The target is an OCRE domain-containing protein from Prymnesiophyceae: MPAERCFCAAARPPAQRCIDTIYAALVDAKEAAAVATPSETFEPSLDADGKILLELGEKGQYGLEALPDGRVLLFSPLIGPRYYDWDAENEWFYDKADGHLLVELLVRELMHITSVCVNL

The starting design is a 90-residue minibinder: QSREERALERLKQFLIENFQKFLKTGEYDREDLINAIVEVFTEFGFDPDEIRRIIRDLRSITDPIDFFVYLFYLYYKLYRHYRRRRRRQQ

Folding the sequences together gives this model.
């Protein structure tokens, strides 16, 4: 990779890196879901503003976006909107109310309602 | 990479593989999964009383999806515990 692209990637805000990482994992999970549960809707997309939309058909939809203040906003069909803060010491996004990680919530909720295991 | 970090990575992969096997075949070995998670809790030095409660809770779950969801809850509990302790000790 060009050195400038590597530096730019390493300098991206944590929320955007988180969104990119989650999106890549959802795309990988869609490929696995197409084999395991081909009749179920599992359609991730990334819009022009860098927001993730995960369509699950009748089960609803997830949304994730990086906020200007550096947080990540999650829209979950099960629990509604949740804000995740960056923990620079541990390098993860977490919910201040209960201490659980954004990626933890996604893995557990998606496994429960879609039977898809996202590798996060 | 520390020994604990390798143990977490092996546990995660083991859980994923068994969940995928369950989806494909309907089969999973509950005791093997319980033993795997308990070994990591033991290695991380968790209180034996807490480990006994974890085992009891896992054995009480009859639905396979709920069982795997709880295993991943436990995995992230171990992950957070390890990362926080390692960062503080630096």
């Amino acid at each position: 990779m060009p050195a400038e692209r590597c530096f730019c990637a390493a300098a991206r805000p944590p929320a955007q890196r988180c969104i990119d990482t989650i999106y890549a994992a959802l795309v990988d999970a869609k490929e696995a879901a197409a084999v395991a549960t081909p009749s179920e809707t599992f359609e991730p997309s990334l819009d022009a503003d860098g927001k993730i939309l995960l369509e699950l058909g009748e089960k609803g939809q997830y949304g994730l976006e990086a906020l200007p203040d550096g947080r990540v906003l999650l829209f979950s069909p099960l629990i509604g909107p949740r804000y995740y803060d960056w923990d620079a010491e541990n390098e993860w996004f977490y919910d201040k109310a209960d201490g659980h990680l954004l990626v933890e919530l996604l893995v557990r909720e998606l496994m429960h309602i879609t039977s898809v295991c996202v590798n996060l | 990479q520390s020994r604990e970090e390798r143990a977490l990575e092996r546990l995660k992969q083991f859980l994923i593989e068994n969940f995928q096997k369950f989806l494909k075949t309907g089969e999973y070995d509950r005791e093997d999964l319980i033993n795997a998670i308990v070994e990591v809790f033991t290695e991380f030095g968790f209180d034996p009383d807490e480990i006994r409660r974890i085992i009891r809770d896992l054995r009480s779950i009859t639905d396979p999806i709920d069982f795997f969801v709880y295993l991943f809850y436990l995995y992230y509990k171990l992950y957070r515990h390890y990362r926080r302790r390692r960062r503080r000790q630096q």

The site comprises a target helix running through Glu104, Val107, Arg108 and Met111, the tail from Ser115 to Leu120, and a patch around Trp92. Binder helix 1 meets the tail, while helix 4 follows the target helix toward Trp92. All structures and binding outcomes here are computed predictions, with no experimental measurements behind them. Each mutant is made from and compared with the incumbent, the best design so far.

The first change, p.Lys12Phe, replaces a helix 1 lysine that hydrogen-bonds to target Asn119 and the Leu120 backbone. The predicted outcome for binding is a large decline. The binder shifts position, with Phe12 against target Ile79, probably because a phenyl ring cannot supply the hydrogen bonds to the tail.

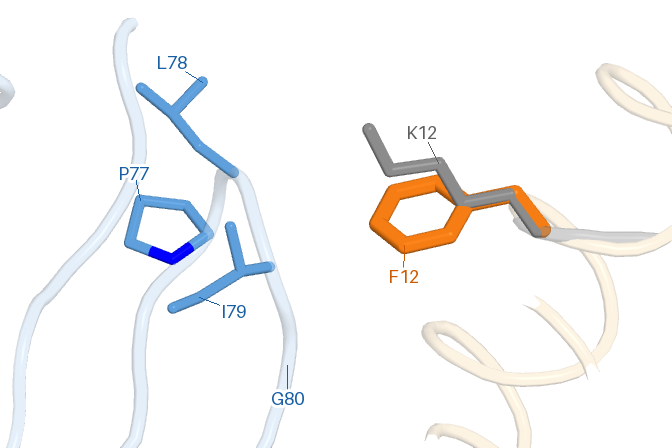
The p.Lys12Phe site in superposed binders, with the old side chain gray, the new one orange and target Pro77, Leu78, Ile79 and Gly80 blue. The close-ups each come from a single predicted structure, whose polar contacts are dashed; some don't hold up in repeat predictions, and the text doesn't count them.

In p.Ile16Leu/Leu23Phe/Tyr76Phe/Arg84Asn, the original Ile16, Leu23 and Arg84 touch target Asn119, Ser115 and Trp92, respectively. Binder Tyr76 lies against Glu104 and Val107 and hydrogen-bonds to the Leu120 backbone. Prediction places this mutant far below the incumbent, and no reliable binding arrangement emerges. Losing the Tyr76 hydroxyl may contribute, but its effect is not isolated.

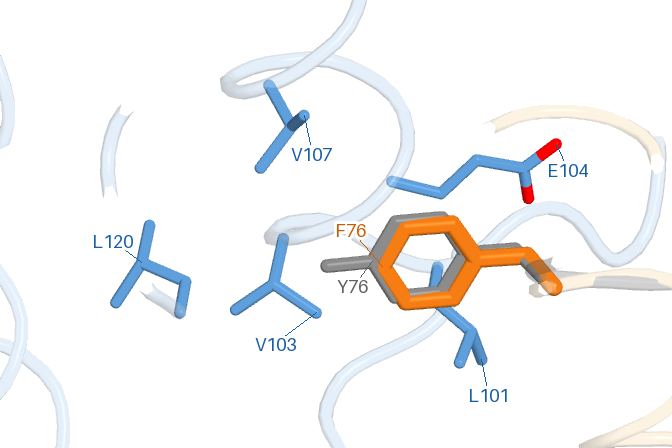
The p.Tyr76Phe change with target Leu101, Val103, Glu104, Val107 and Leu120.

Mutant p.Val69His/Phe72Ala/Tyr73Glu/Tyr76Leu alters the middle of helix 4, which covers target His100, Glu104, Val107, Arg108, Met111 and Cys117. Relative to the incumbent, it is predicted to be a much poorer binder. The complex is poorly defined, plausibly because so much aromatic surface disappears at once.

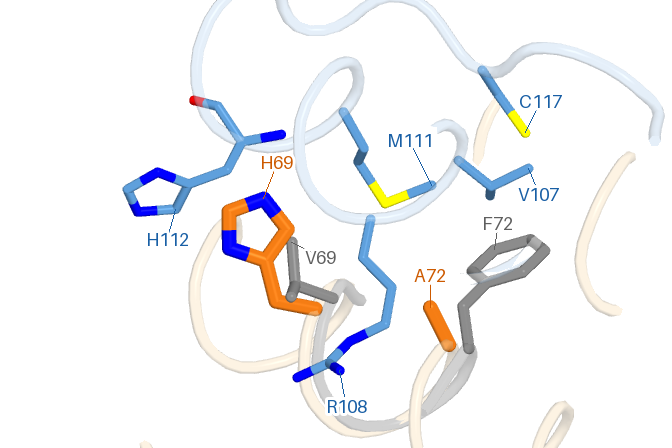
The p.Val69His/Phe72Ala changes overlaid on the earlier pose, with target Val107, Arg108, Met111, His112 and Cys117.

Mutant p.Lys12Leu/Arg87Tyr replaces the tail-binding lysine and a helix 4 arginine that hydrogen-bonds to the target Glu89 backbone and pairs with Glu91. With these changes included, the binder is expected to underperform the incumbent badly. In an altered pose, Leu12 grazes target Leu78 and Tyr87 has no stable partner. Lost polar anchors at both ends of the interface are a likely cause.

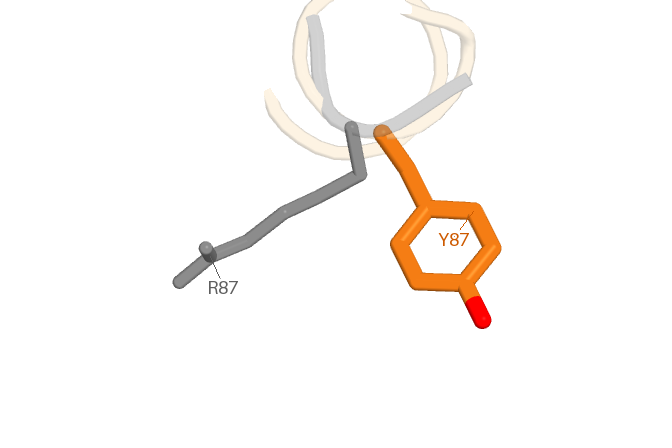
The p.Arg87Tyr site in superposed binders, with no target residue near enough to draw.

Mutant p.Phe68Leu/Arg88Tyr affects helix 4, where Phe68 only brushes target Met111 and Arg88 makes no lasting contact. The modeled complex suggests that the pair greatly loosens binding. The binder relocates, leaving Leu68 just touching target Pro81 and Tyr88 unengaged. The sparse original contacts do not explain this loss.

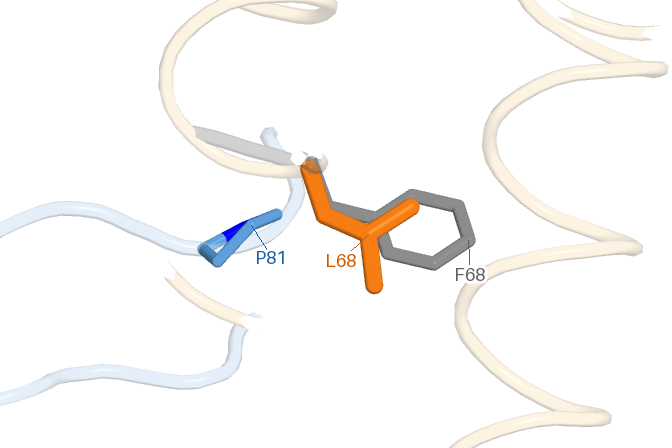
The p.Phe68Leu site in superposed binders, with target Pro81.

The change p.Phe19Ile replaces a helix 1 ring resting on target Met111, Ser115 and Cys117. Carrying it, the binder is predicted to attach far less firmly, and its placement becomes uncertain. The smaller, branched isoleucine probably cannot span the junction of target helix and tail.

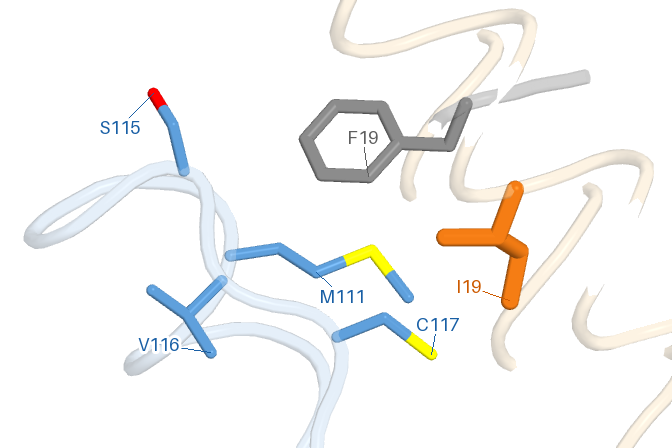
The p.Phe19Ile change with target Met111, Ser115, Val116 and Cys117.

One helical turn away, p.Ile16Asn changes a residue that leans on target Asn119. The computed outcome is a steep decline in binding, with no dependable pose. A short polar side chain may be unable to maintain the packing against the tail.

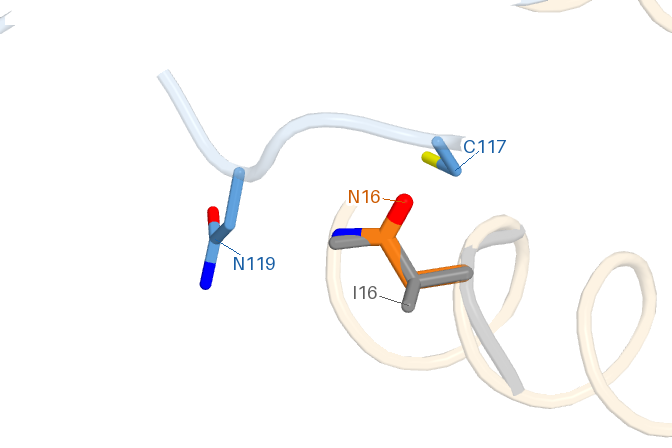
The p.Ile16Asn change overlaid on the earlier pose, with target Cys117 and Asn119.

Mutant p.Lys12Ile puts an aliphatic group in place of the lysine bonded to target Asn119 and Leu120. Modeling ranks it well below the incumbent. The binder sits differently, and Ile12 finds no consistent contact. Together with the phenylalanine result, this suggests that hydrophobic bulk cannot replace the amino group.

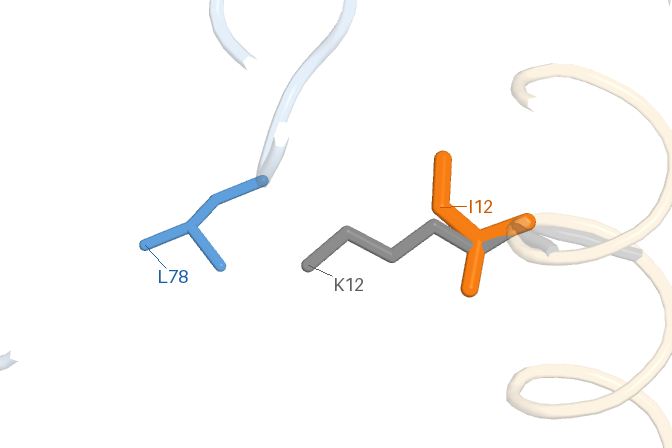
The p.Lys12Ile site in superposed binders, with target Leu78.

The single change p.Arg87His replaces the arginine that engages target Glu89 and Glu91. Relative to the incumbent, it yields a poorer predicted binder. His87 keeps no steady hold on the target, and binder Ile16 loses its contact with Asn119. Histidine, shorter and mostly neutral, presumably suits this acidic stretch less well.

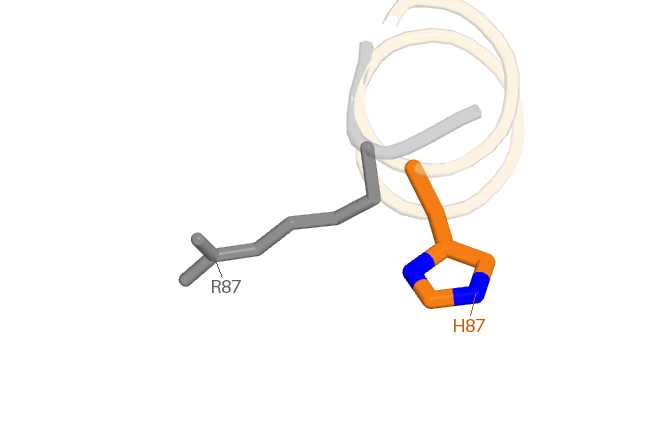
The p.Arg87His site in superposed binders, with no target residue in drawing range.

In p.Phe14Tyr/Ile16Arg/Phe72Val/Tyr73Asp, the original Phe14 has no regular partner and Ile16 touches target Asn119. Binder Phe72 covers Val107, Met111 and Cys117, and binder Tyr73 meets His100 and Arg108. With this set included, the binder is expected to track the incumbent closely, so the starting design stays. Arg16 lies along target Cys117 and Asn119 and hydrogen-bonds to the Cys117 backbone, Val72 retains Val107 and Met111, and Tyr14 remains unengaged. Asp73 forms a salt bridge with target Arg108 but approaches the similarly charged Glu104, so gains and penalties may cancel.

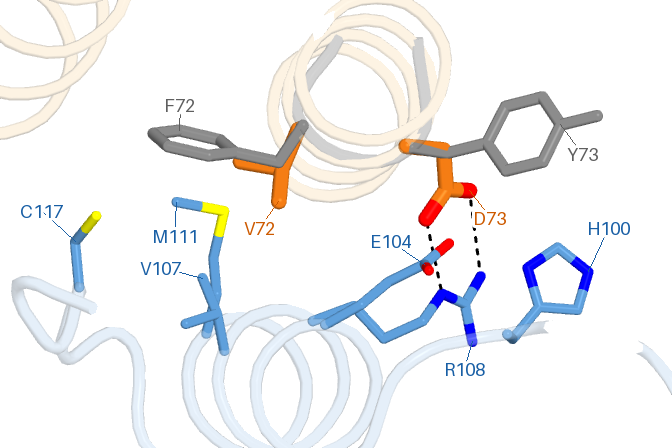
The p.Phe72Val/Tyr73Asp changes with target His100, Glu104, Val107, Arg108, Met111 and Cys117.

Mutant p.Phe72Gly/Tyr76Asp replaces two rings that share target Val107, the second also bonding to the Leu120 backbone. The modeled complex suggests looser binding than the incumbent's. In a different pose, Gly72 grazes target Arg82, while Asp76 pairs with Arg82 but sits near target Asp98. Lost packing and glycine's low helix propensity may both disfavor the original arrangement.

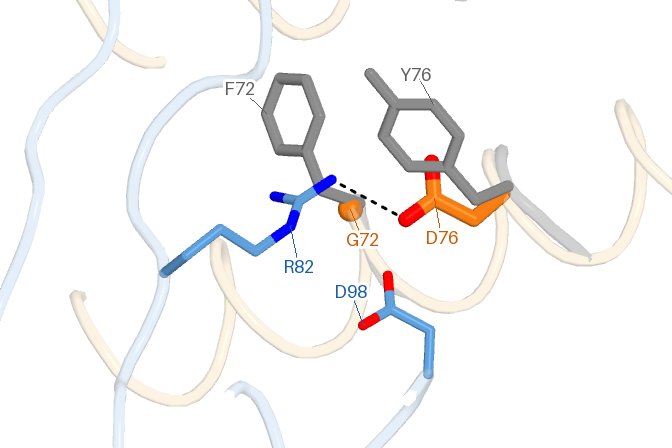
The p.Phe72Gly/Tyr76Asp sites in superposed binders, with target Arg82 and Asp98.

In p.Leu23Phe/Val69Pro, the original leucine touches target Ser115, and the valine touches Arg108 and Met111. Carrying both changes, the binder is expected to hold the target much less firmly. No convincing complex forms. Proline may distort helix 4, although Phe23, also present in an earlier unsuccessful mutant, could share the blame.

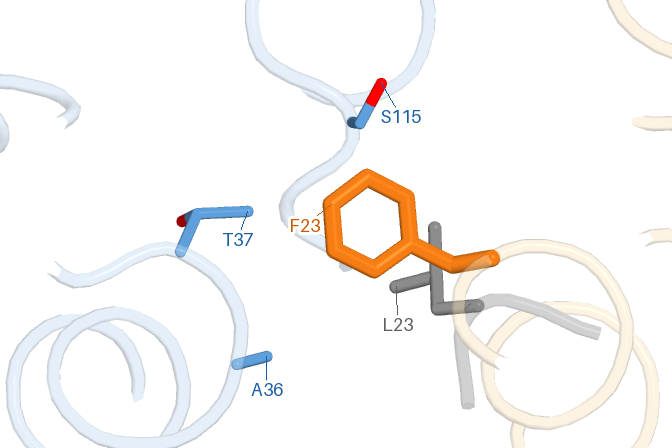
The p.Leu23Phe change with target Ala36, Thr37 and Ser115.

The change p.Arg84Ile is made where helix 4 rests on target Trp92. The predicted outcome is an improvement in binding, and this mutant becomes the incumbent. Ile84 touches the same tryptophan. A compact hydrocarbon may suit the indole better than a flexible, charged side chain that had no salt bridge to the target.

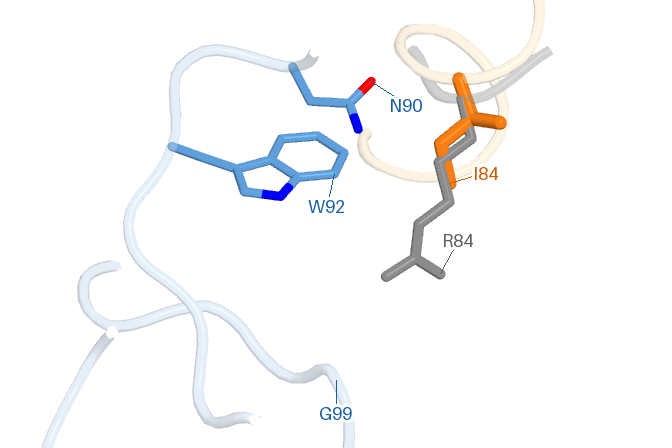
The p.Arg84Ile change with target Asn90, Trp92 and Gly99.

On the Ile84 background, p.Ile16Arg/Phe72Val/Tyr79Leu/Arg83Tyr revisits the residues facing target Asn119 and the Val107, Met111 and Cys117 patch. It also replaces two partners of Trp92: Tyr79, which touches Leu101 too, and Arg83, which hydrogen-bonds to the Asn90 backbone. Prediction places the mutant above the incumbent, and all four changes are carried forward. Arg16 again bonds to the Cys117 backbone, Val72 meets Val107, Arg108 and Met111, and Leu79 and Tyr83 both rest on Trp92. Elsewhere, binder Arg80 gains a hydrogen bond to target His100, while binder Tyr76 loses Val107. The added bond to the tail and a less polar setting for Trp92 may help, but no single change can be credited.

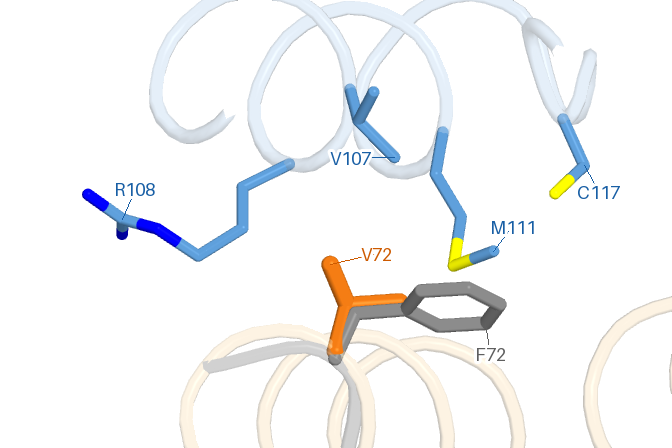
The p.Phe72Val change with target Val107, Arg108, Met111 and Cys117.

Mutant p.Arg10Ala/Leu23Val alters helix 1, where Arg10 has no persistent target contact and Leu23 lies against target Ser115. The modeled complex suggests tighter binding, and both changes join the incumbent. Ala10 stays unengaged, Val23 lightly brushes target Ala36 and Ser115, and the bond from binder Arg80 to His100 disappears. These contacts do not account for the gain, though alanine may stabilize the helix.

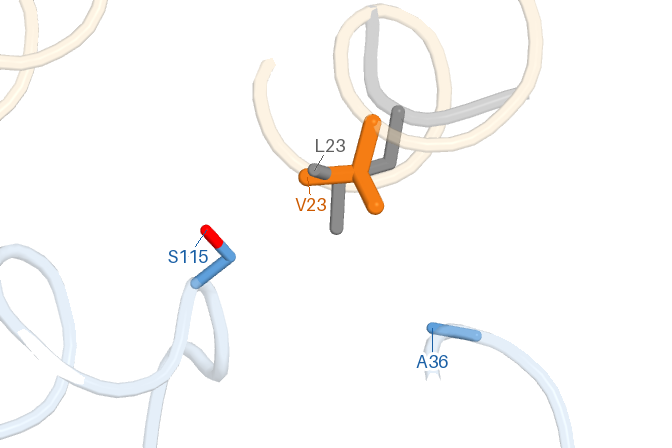
The p.Leu23Val change with target Ala36 and Ser115.

In p.Tyr73Phe/Arg80Met, the original tyrosine touches target His100 and Arg108, while the arginine lies across Trp92 and Leu101 and forms a salt bridge with Glu104. With this pair included, the binder is predicted to fall far short of the incumbent, and no trustworthy pose remains. Methionine cannot preserve the salt bridge, a plausible cause, although loss of the tyrosine hydroxyl may also matter.

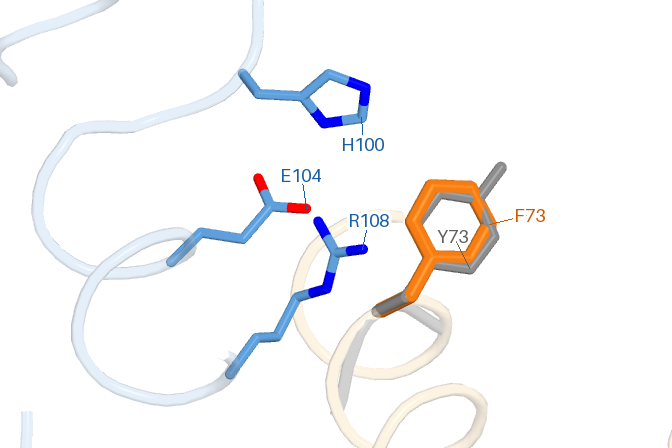
The p.Tyr73Phe change overlaid on the earlier pose, with target His100, Glu104 and Arg108.

The best design overall carries p.Arg10Ala/Ile16Arg/Leu23Val/Phe72Val/Tyr79Leu/Arg83Tyr/Arg84Ile. Its interface is modeled with confidence, and it is predicted to bind far better than the starting design.

Its sequence is: QSREERALEALKQFLRENFQKFVKTGEYDREDLINAIVEVFTEFGFDPDEIRRIIRDLRSITDPIDFFVYLVYLYYKLLRHYYIRRRRQQ

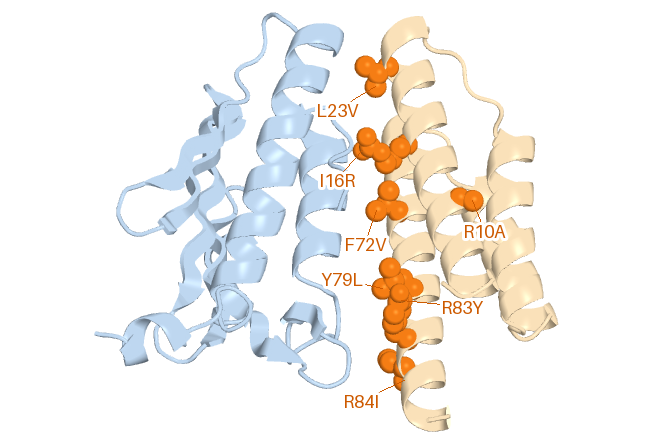
The whole final complex, with the target pale blue, the binder pale orange and side chains that differ from the start as orange spheres.

Along the target's tail, the predictions favor hydrogen-bond donors on the binder: Lys12 for Asn119 and Leu120, Arg16 for the Cys117 backbone, and Tyr76 for the Leu120 backbone. They also favor aromatic Phe19 where the tail meets the target helix. Binder Ile65, Phe68, Val69, Val72 and Tyr73 cover that helix with largely nonpolar surface, and position 72 need not be aromatic. Around target Trp92, the preferred set is Leu79, Tyr83 and Ile84, with Arg80 retained for Glu104 and Arg87 beside Glu89. Single changes argue against hydrophobic residues at binder position 12, asparagine at 16, isoleucine at 19 and histidine at 87. Combined changes argue, less specifically, against phenylalanine at 23, proline at 69, stripping several rings from helix 4 and removing the charge at 80.